# Side-chain replacements in an antibody Fv against a Spirochaetota HMA domain

The site poses a problem of mixed chemistry: long, flexible arginines and lysines stand among small alanines, cysteines and exposed backbone groups. A binder must accommodate the charges while fitting the shallow surface between them. The target is an HMA domain-containing protein from Spirochaetota, and the binder is an antibody Fv.

Target sequence: MITTRIITVKGMHCAGCVRRTEAAATKLPGVSKASADLAGECLSVEFDDASLQAADIVTAVDKLGFQATLN

Starting Fv: VH: QVQLVQSGAEVKETGESLNISCKVSGNPSDVLELSWVRQMPGNGLEWMGRINLKSGNTNYRPSFQGHVTISADKSTSTAYLQWRSLKASDTAMYYCARHLDDEEFDYYYTDALDIWGQGTMVTVSS VL: EIVMTQSPLTLPVTPGAPASISCRSSQSVVGMRGNSYLDWYLQKPGQSPQLLIYLASKRFSGVPDRFSGSGSGTDFTLKISRVEAEDVGVYYCMQDYGDPDFGQGTRLEIK

Co-folded model of the target and the binder:
């Protein structure tokens, strides 16, 4: 089933940070869209929850050196 | 294995529209993002913008915003660079290039450009 | 926008001699993990650019080990330990910390 989750992402300080966060999420299997908001410190991800867990998104963003948490 | 094959050279007049393409061949699932790079005659390289082939998200250098449109067709793994109205200053070589994917990608997510298309020469006369 | 300044702009070199090309960024290109987002490309005459070095010092697959990159923050160097005829072309640095910006290029020539 296609679902949308909002992930809190601390530590993004630049436009490049936004782009890398979006790309890291989009690379994951089952993700169709990802949009990060620098001012809002969040990442919105649209994905197939049969293919991917929200925790996998958190893990991918954490690898970049940001601080991701599930809401 | 992955190759970027660009459409052929174009000779156009000012005010005409143009759509040039960059097709991912070989193993298209290995290509997540593509950039377009301009090289005016006798000049250096200039990044124009990029597109994520999976999400469709685009990002432009501000000087190109509104003058060109970057798009993709997911079903054919083809990216496009489009002008609604060409200027003489659009005369240039245009490259598409793939963003590098290596084992350290997950930690750094480099945007280095490792595979380049052959280039599309666009000549715009007034 | 990050201004990338290369020097020299033209570099004549005797075959077999070392070469060094400098690239300076107008602001830091250091990422969250302490890495520098700085890449080097070579464009040989009549060819598309090719990647040589990424992340300031990592040699891309297939690139000869006579090419090396160093530096961090805002000051970067590409070195060629012994220049060969096939190394002729224009060398570009590029920052990819933000939206990419290329340096103006350094033309390497055999004298």
């Amino acid at each position: 089933m296609i679902t949308t989750r909002i992930i809190t992402v601390k530590g993004m300080h630049c436009a490049g940070c936004v782009r890398r966060t979006e790309a890291a999420a989009t690379k994951l299997p089952g993700v169709s869209k990802a949009s990060a908001d620098l001012a809002g410190e969040c990442l919105s991800v649209e994905f197939d929850d049969a293919s991917l867990q929200a925790a996998d998104i958190v893990t991918a963003v954490d690898k970049l050196g940001f601080q991701a948490t599930l809401n | 294995q992955v190759q970027l094959v660009q459409s052929g050279a174009e000779v156009k007049e000012t005010g005409e529209s143009l759509n040039i393409s960059c097709k991912v061949s070989g193993n298209p699932s290995d290509v997540l993002e593509l950039s377009w790079v301009r090289q005016m005659p006798g000049n250096g390289l200039e990044w124009m913008g990029r597109i994520n082939l999976k999400s469709g998200n685009t990002n432009y250098r501000p000087s190109f915003q509104g003058h060109v449109t970057i798009s993709a067709d997911k079903s054919t793994s083809t990216a496009y660079l489009q002008w609604r109205s060409l200027k003489a200053s659009d005369t240039a070589m245009y490259y598409c290039a793939r963003h590098l994917d290596d084992e350290e990608f997950d930690y750094y997510y480099t945007d280095a450009l490792d595979i380049w298309g052959q280039g599309t020469m666009v000549t715009v006369s007034s | 926008e990050i201004v990338m300044t290369q020097s020299p702009l033209t570099l004549p070199v005797t075959p077999g001699a070392p070469a060094s090309i400098s690239c300076r960024s107008s602001q830091s290109v250091v990422g969250m993990r302490g890495n520098s987002y700085l890449d080097w490309y070579l464009q040989k005459p009549g060819q598309s650019p090719q990647l040589l070095i990424y992340l300031a010092s990592k040699r891309f697959s297939g690139v000869p080990d006579r090419f090396s990159g160093s530096g961090s923050g805002t000051d970067f160097t590409l070195k060629i330990s012994r220049v060969e005829a096939e190394d002729v072309g224009v060398y570009y640095c590029m920052q990819d910390y933000g939206d990419p910006d290329f340096g103006q290029g350094t033309r390497l020539e055999i004298k």

All structures and outcomes here are model predictions, and none has been checked by experiment. Binder residues are marked HC (heavy chain) or LC (light chain) and numbered sequentially along each chain; unmarked residues belong to the target. Each mutant is compared with the parent sequence, the best design up to that point.

## LC Y37L + D96S + G98L

LC Tyr37 in CDR-L1 rests against Arg20. In CDR-L3, LC Asp96 forms a backbone hydrogen bond with Arg20, and LC Gly98 grazes Arg19. This form of the binder is predicted to grip the target less tightly. LC Ser96 keeps the bond and LC Leu98 engages Cys14 and Arg19, but LC Leu37 scarcely reaches Arg20, and HC Tyr109 loses its bond to that arginine. Poorer enclosure of Arg20 may outweigh the gains.

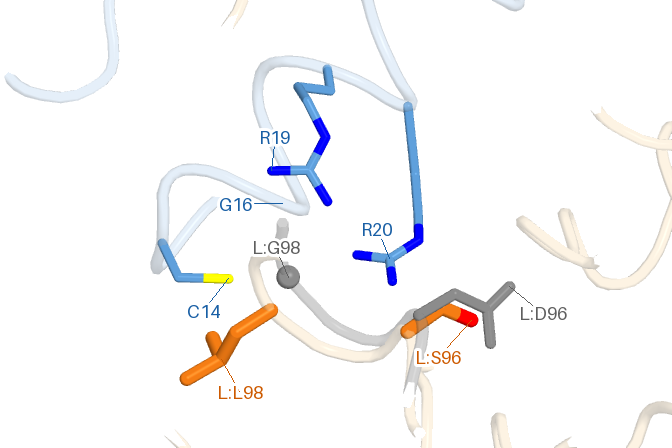
LC D96S + G98L near Cys14, Gly16, Arg19 and Arg20, with old side chains gray, new ones orange and target residues blue. In every panel, a dashed line is a polar contact in that particular model; the description keeps to bonds found in a majority of the models.

## LC R33N

LC Arg33 in CDR-L1 hydrogen-bonds to the backbone of Asp62 and Lys63. The replacement makes the binder a worse partner in the model. LC Asn33 only leans on Leu64, and HC Tyr107 leaves Lys63. Asparagine is probably too short to reach the carbonyls near this helix end.

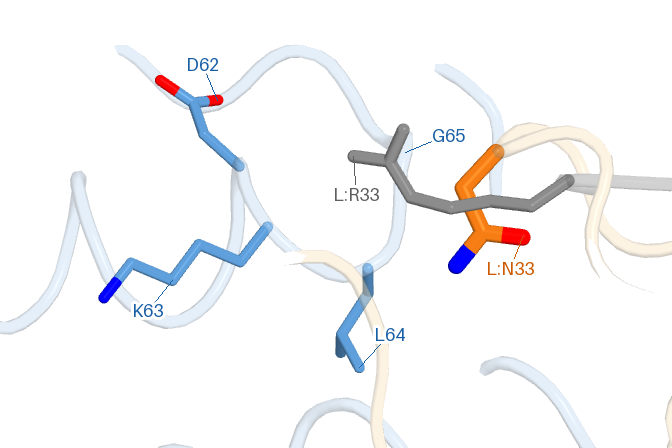
LC R33N beside Asp62, Lys63, Leu64 and Gly65.

## HC N52G + N57T + Y107W

In CDR-H2, HC Asn52 brushes Thr26 and HC Asn57 bonds to the Ala34 backbone; HC Tyr107 in CDR-H3 lies against Lys63. The replacements render the binder far less potent in predicted binding. No reliable placement emerges, so contacts cannot identify the cause.

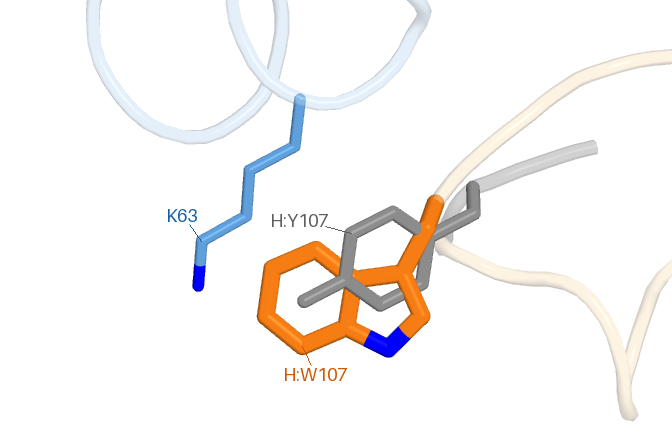
HC Y107W beside Lys63.

## LC Y37Q

LC Tyr37 lays its ring against Arg20. The glutamine mutant should, by prediction, bind less tightly than the parent sequence. LC Gln37 hardly meets Arg20, HC Tyr109 loses its contacts with Ala23 and its Arg20 hydrogen bond, and HC Tyr107 parts from Lys63. The ring likely both supports the arginine and steadies neighboring CDR-H3.

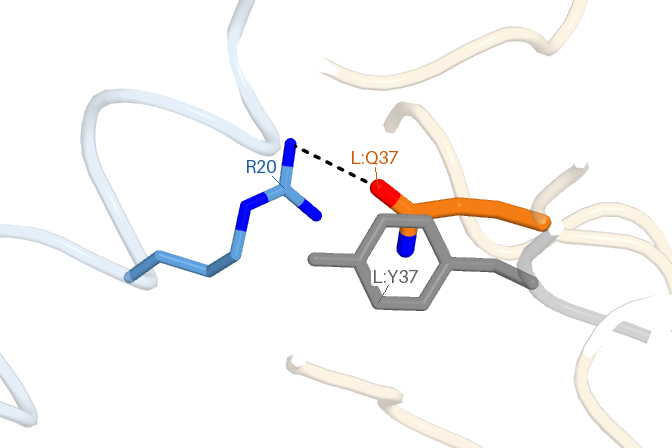
LC Y37Q beside Arg20.

## LC R33F + Y97V

LC Arg33 bonds to the Asp62 and Lys63 backbone, while LC Tyr97 covers Cys14 and makes a backbone hydrogen bond with Arg20. The model flags an affinity loss. LC Phe33 settles against Leu64 and Gly65 without the hydrogen bonds, and LC Val97 keeps the Arg20 bond but uncovers Cys14. Either loss could be responsible.

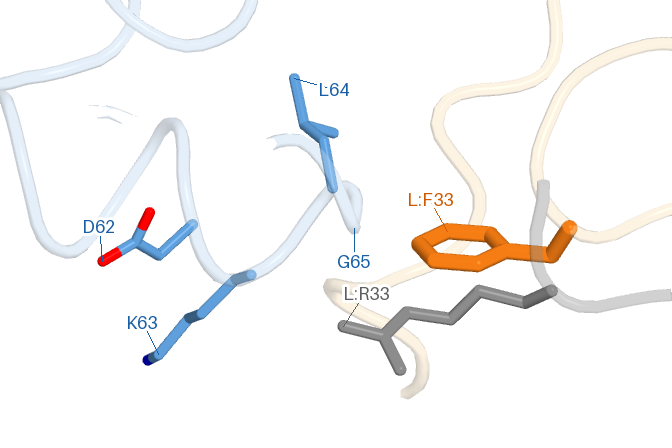
LC R33F beside Asp62, Lys63, Leu64 and Gly65.

## HC Y109F with LC M32S + Y97P

HC Tyr109 in CDR-H3 contacts Arg20 and Ala23, with a backbone bond to the former. LC Met32 touches Phe66, and LC Tyr97 engages Cys14 and Arg20. Introducing these replacements is expected to lower binding. HC Phe109 adds Ala24 and Leu64, and LC Ser32 trades Phe66 for a bond to the Leu64 backbone. However, LC Pro97 leaves Cys14, and backbone bonds to Arg20 vanish at HC 109, LC 96 and LC 97. Proline may distort CDR-L3.

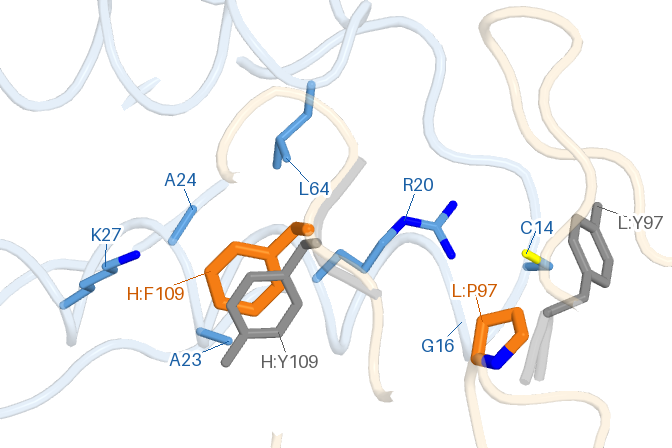
HC Y109F and LC Y97P among Cys14, Gly16, Arg20, Ala23, Ala24 and Leu64.

## HC Y109F + D111Q

HC Tyr109 sits against Arg20 and Ala23, and nearby HC Asp111 forms salt bridges with Arg19 and Arg20. This form is predicted to grip the target more tightly and becomes the parent sequence. HC Phe109 retains the Arg20 backbone bond and extends to Ala24, Lys27 and Leu64, while HC Leu32 gains Ala23 and Thr26. HC Gln111 only skims the arginines. Better nonpolar burial may outweigh the lost salt bridges, although neither replacement is tested alone.

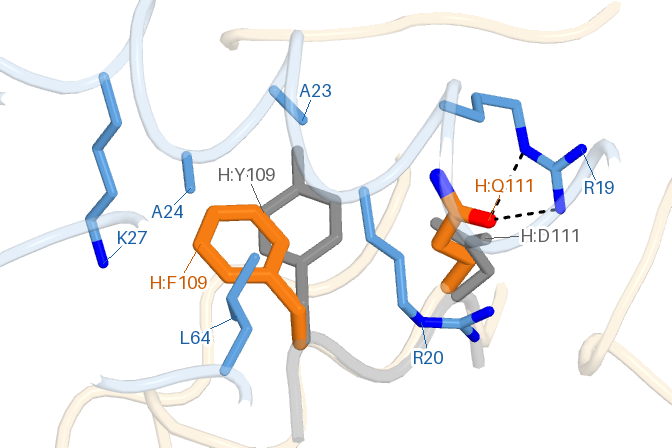
HC Y109F + D111Q among Arg19, Arg20, Ala23, Ala24, Lys27 and Leu64.

## HC K54W + F109Y with LC Y37D

HC Lys54 in CDR-H2 bonds to the backbone of Thr26, Leu28 and Val31. HC Phe109 fills the patch around Ala24, and LC Tyr37 now hydrogen-bonds to Arg20 as well as supporting it. Modelled binding becomes far worse. The complex has no dependable geometry; changing several anchors together leaves their individual costs unknown.

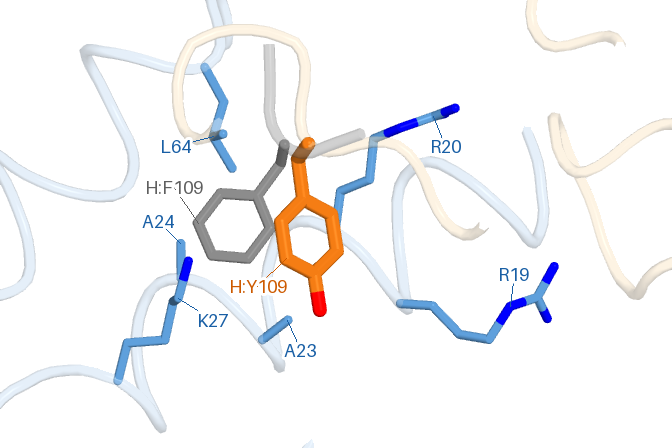
HC F109Y among Arg19, Arg20, Ala23, Ala24, Lys27 and Leu64.

## HC E33K with LC G98Y

HC Glu33 in CDR-H1 lightly touches Ala23, as LC Gly98 does Gly16. The pair renders the binder much less potent in computed binding, with no settled orientation. Lysine could be repelled by Arg19, or tyrosine could crowd the site, but no contacts are available to decide.

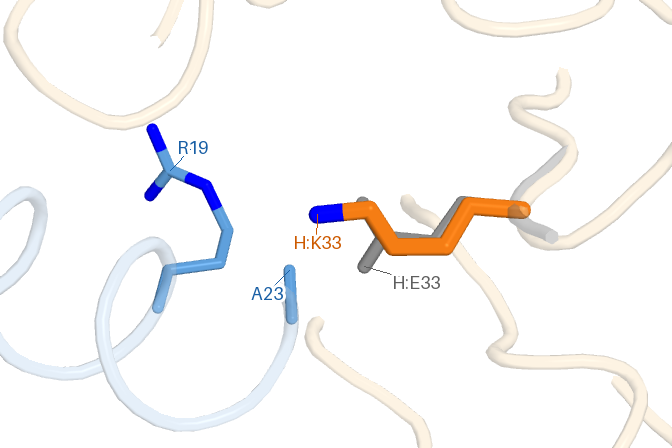
HC E33K near Arg19 and Ala23, with the mutant laid onto the parent's pose.

## HC E33Q + Y108H + Q111Y

These contacts are all marginal: HC Glu33 with Ala23, HC Tyr108 with Arg20, and HC Gln111 with Arg19 and Arg20. The mutant is expected to bind far less tightly than the parent sequence. The model cannot place it with assurance. Residues with little direct contact may still shape the loops or balance charge.

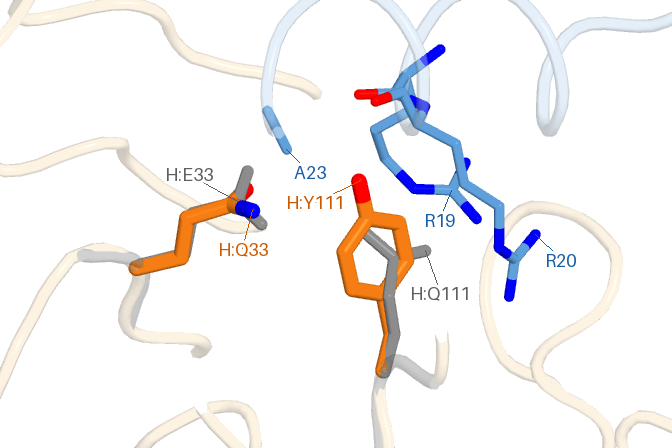
HC E33Q + Q111Y near Arg19, Arg20 and Ala23, with the mutant laid onto the parent's pose.

## HC S55H + D106W + Q111L

HC Ser55 in CDR-H2 skirts Thr26 and the Ser32–Ala34 strand, HC Asp106 pairs with Lys63, and HC Gln111 borders the arginines. The prediction flags a large affinity loss. No trustworthy complex results. Added bulk and the removal of an acid facing lysine are plausible but unresolved causes.

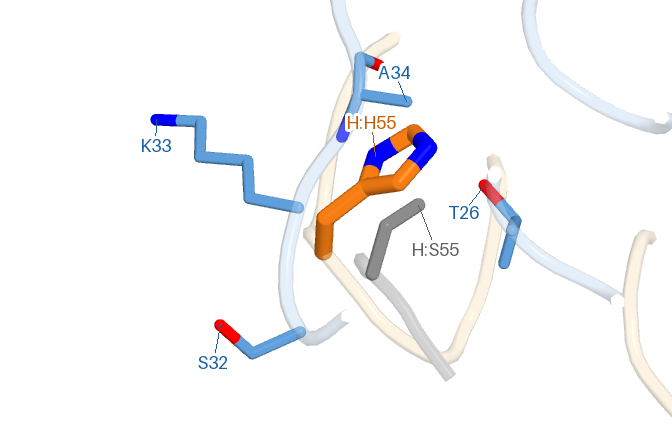
HC S55H beside Thr26, Ser32, Lys33 and Ala34.

## LC G98D

LC Gly98 makes only glancing contact with Gly16. Introducing aspartate is predicted to raise binding, and the replacement is carried forward. LC Asp98 lies against Cys14 and hydrogen-bonds to the backbone of Ala15 and Gly16, while Arg19 gains a salt bridge with HC Glu33 and a backbone bond with HC Phe109. The carboxylate probably caps the start of the helix, where amide groups lack partners. Neither leucine nor tyrosine offers that chemistry.

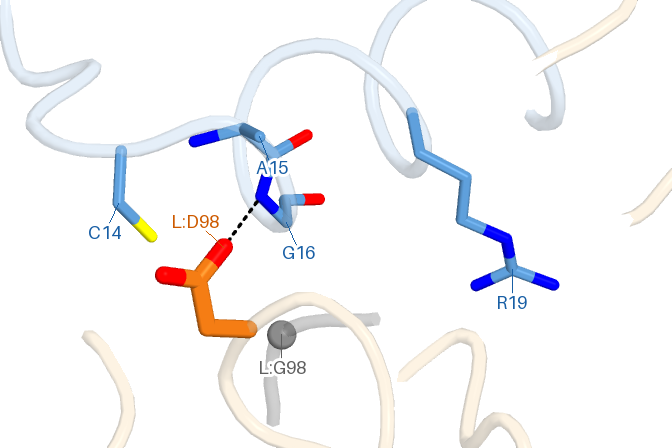
LC G98D beside Cys14, Ala15, Gly16 and Arg19.

## HC N52L + H99Q with LC D96N

HC Asn52 now contacts and hydrogen-bonds to Thr26, HC His99 in CDR-H3 grazes Arg19, and LC Asp96 has its backbone bond with Arg20. This form grips more tightly in the model and becomes the parent sequence. HC Leu52 spreads across Glu22, Ala23 and Thr26, LC Asn96 adds a hydrogen bond to Arg20, and HC Gln99 has no persistent contact. Arg19 exchanges its bonds with HC Glu33 and HC Phe109 for packing against HC Trp47 and HC Asn59, while HC Arg50 pairs with Glu22. A closer fit along the helix may explain the gain, but the credit cannot be divided.

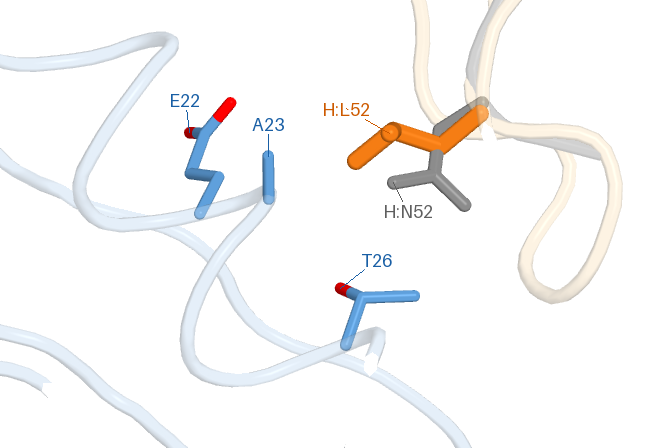
HC N52L against Glu22, Ala23 and Thr26.

## HC K54R + Y107K + Y108L

HC Lys54 bonds to the Thr26, Leu28 and Val31 backbone, HC Tyr107 contacts Lys63, and HC Tyr108 now has a backbone bond with Arg20. The replacements make predicted binding far worse. HC Arg54 misses Val31, HC Lys107 and HC Leu108 retain only faint contacts, and HC Asn57 loses a bond to Glu22. Lysine's compact tip may suit the carbonyl cluster better, and the tyrosines may brace CDR-H3.

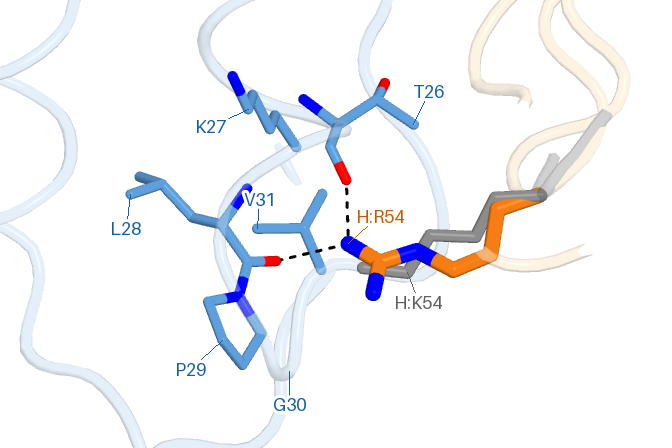
HC K54R beside Thr26, Lys27, Leu28, Pro29, Gly30 and Val31.

## HC Y107R with LC Y37H + Y97F

HC Tyr107 rests on Lys63, LC Tyr37 holds Arg20, and LC Tyr97 spans Cys14 and Arg20. The combination renders the binder far less potent in modelled binding. LC His37 preserves its contacts, but LC Phe97 and HC Tyr108 lose their backbone bonds with Arg20, and HC Phe109 no longer packs against it. HC Arg107 approaches Lys27, which loses its salt bridge with HC Asp106. Charge repulsion and a looser Arg20 pocket may both contribute.

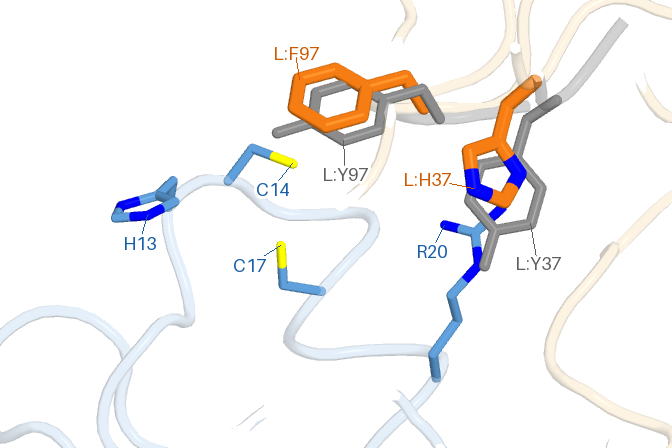
LC Y37H + Y97F near His13, Cys14, Cys17 and Arg20.

## HC L52K

HC Leu52 covers Glu22, Ala23 and Thr26. The lysine mutant is expected to bind far less tightly than the parent sequence. No credible binding mode is found. Despite the nearby Glu22, a charge is probably costly to bury on this patch, with Arg19 and HC Arg50 close by.

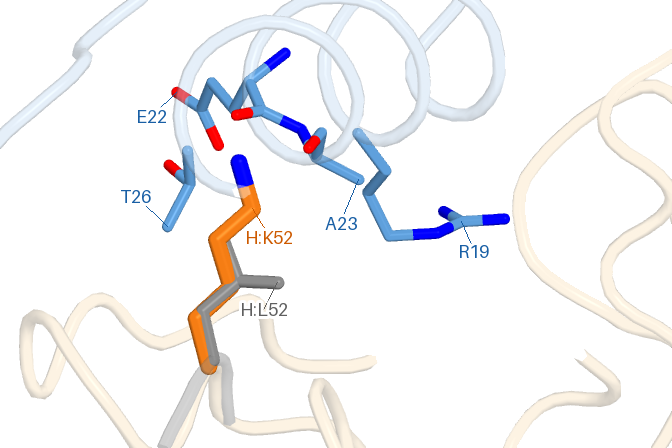
HC L52K near Arg19, Glu22, Ala23 and Thr26, with the mutant laid onto the parent's pose.

## What the target asks of a binder

The best design carries HC N52L + H99Q + Y109F + D111Q and LC D96N + G98D. It is predicted to bind far better than the starting Fv, with a confidently modelled interface.

Final Fv: VH: QVQLVQSGAEVKETGESLNISCKVSGNPSDVLELSWVRQMPGNGLEWMGRILLKSGNTNYRPSFQGHVTISADKSTSTAYLQWRSLKASDTAMYYCARQLDDEEFDYYFTQALDIWGQGTMVTVSS VL: EIVMTQSPLTLPVTPGAPASISCRSSQSVVGMRGNSYLDWYLQKPGQSPQLLIYLASKRFSGVPDRFSGSGSGTDFTLKISRVEAEDVGVYYCMQNYDDPDFGQGTRLEIK

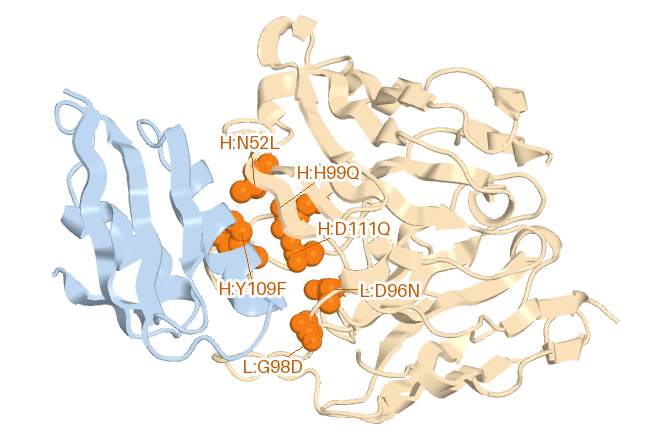
The final complex, with the target pale blue, the binder pale orange and side chains that differ from the start as orange spheres.

The predictions favor nonpolar cover for the helix face around Ala23, supplied by HC Leu32, HC Leu52 and HC Phe109. They favor enclosing Arg20 with rings and hydrogen bonds from LC Tyr37, LC Asn96, LC Tyr97, HC Tyr108 and HC Phe109. Exposed backbone takes matched polar partners: LC Asp98 at the helix start, and the long donors HC Lys54 and LC Arg33 at the helix ends. Complementary charges complete the interface, with HC Asp101 and HC Asp106 at Lys27, LC Asp99 at Arg19 and HC Arg50 at Glu22, although the salt bridges of HC Asp111 appear dispensable.

The clearest changes to avoid, each predicted to weaken binding on its own, are lysine at HC 52, asparagine at LC 33 and glutamine at LC 37. Evidence from combined replacements also argues, less firmly, for keeping HC Glu33, HC Tyr107 and LC Tyr97, and against bulky hydrophobic side chains at LC 98 or HC 111.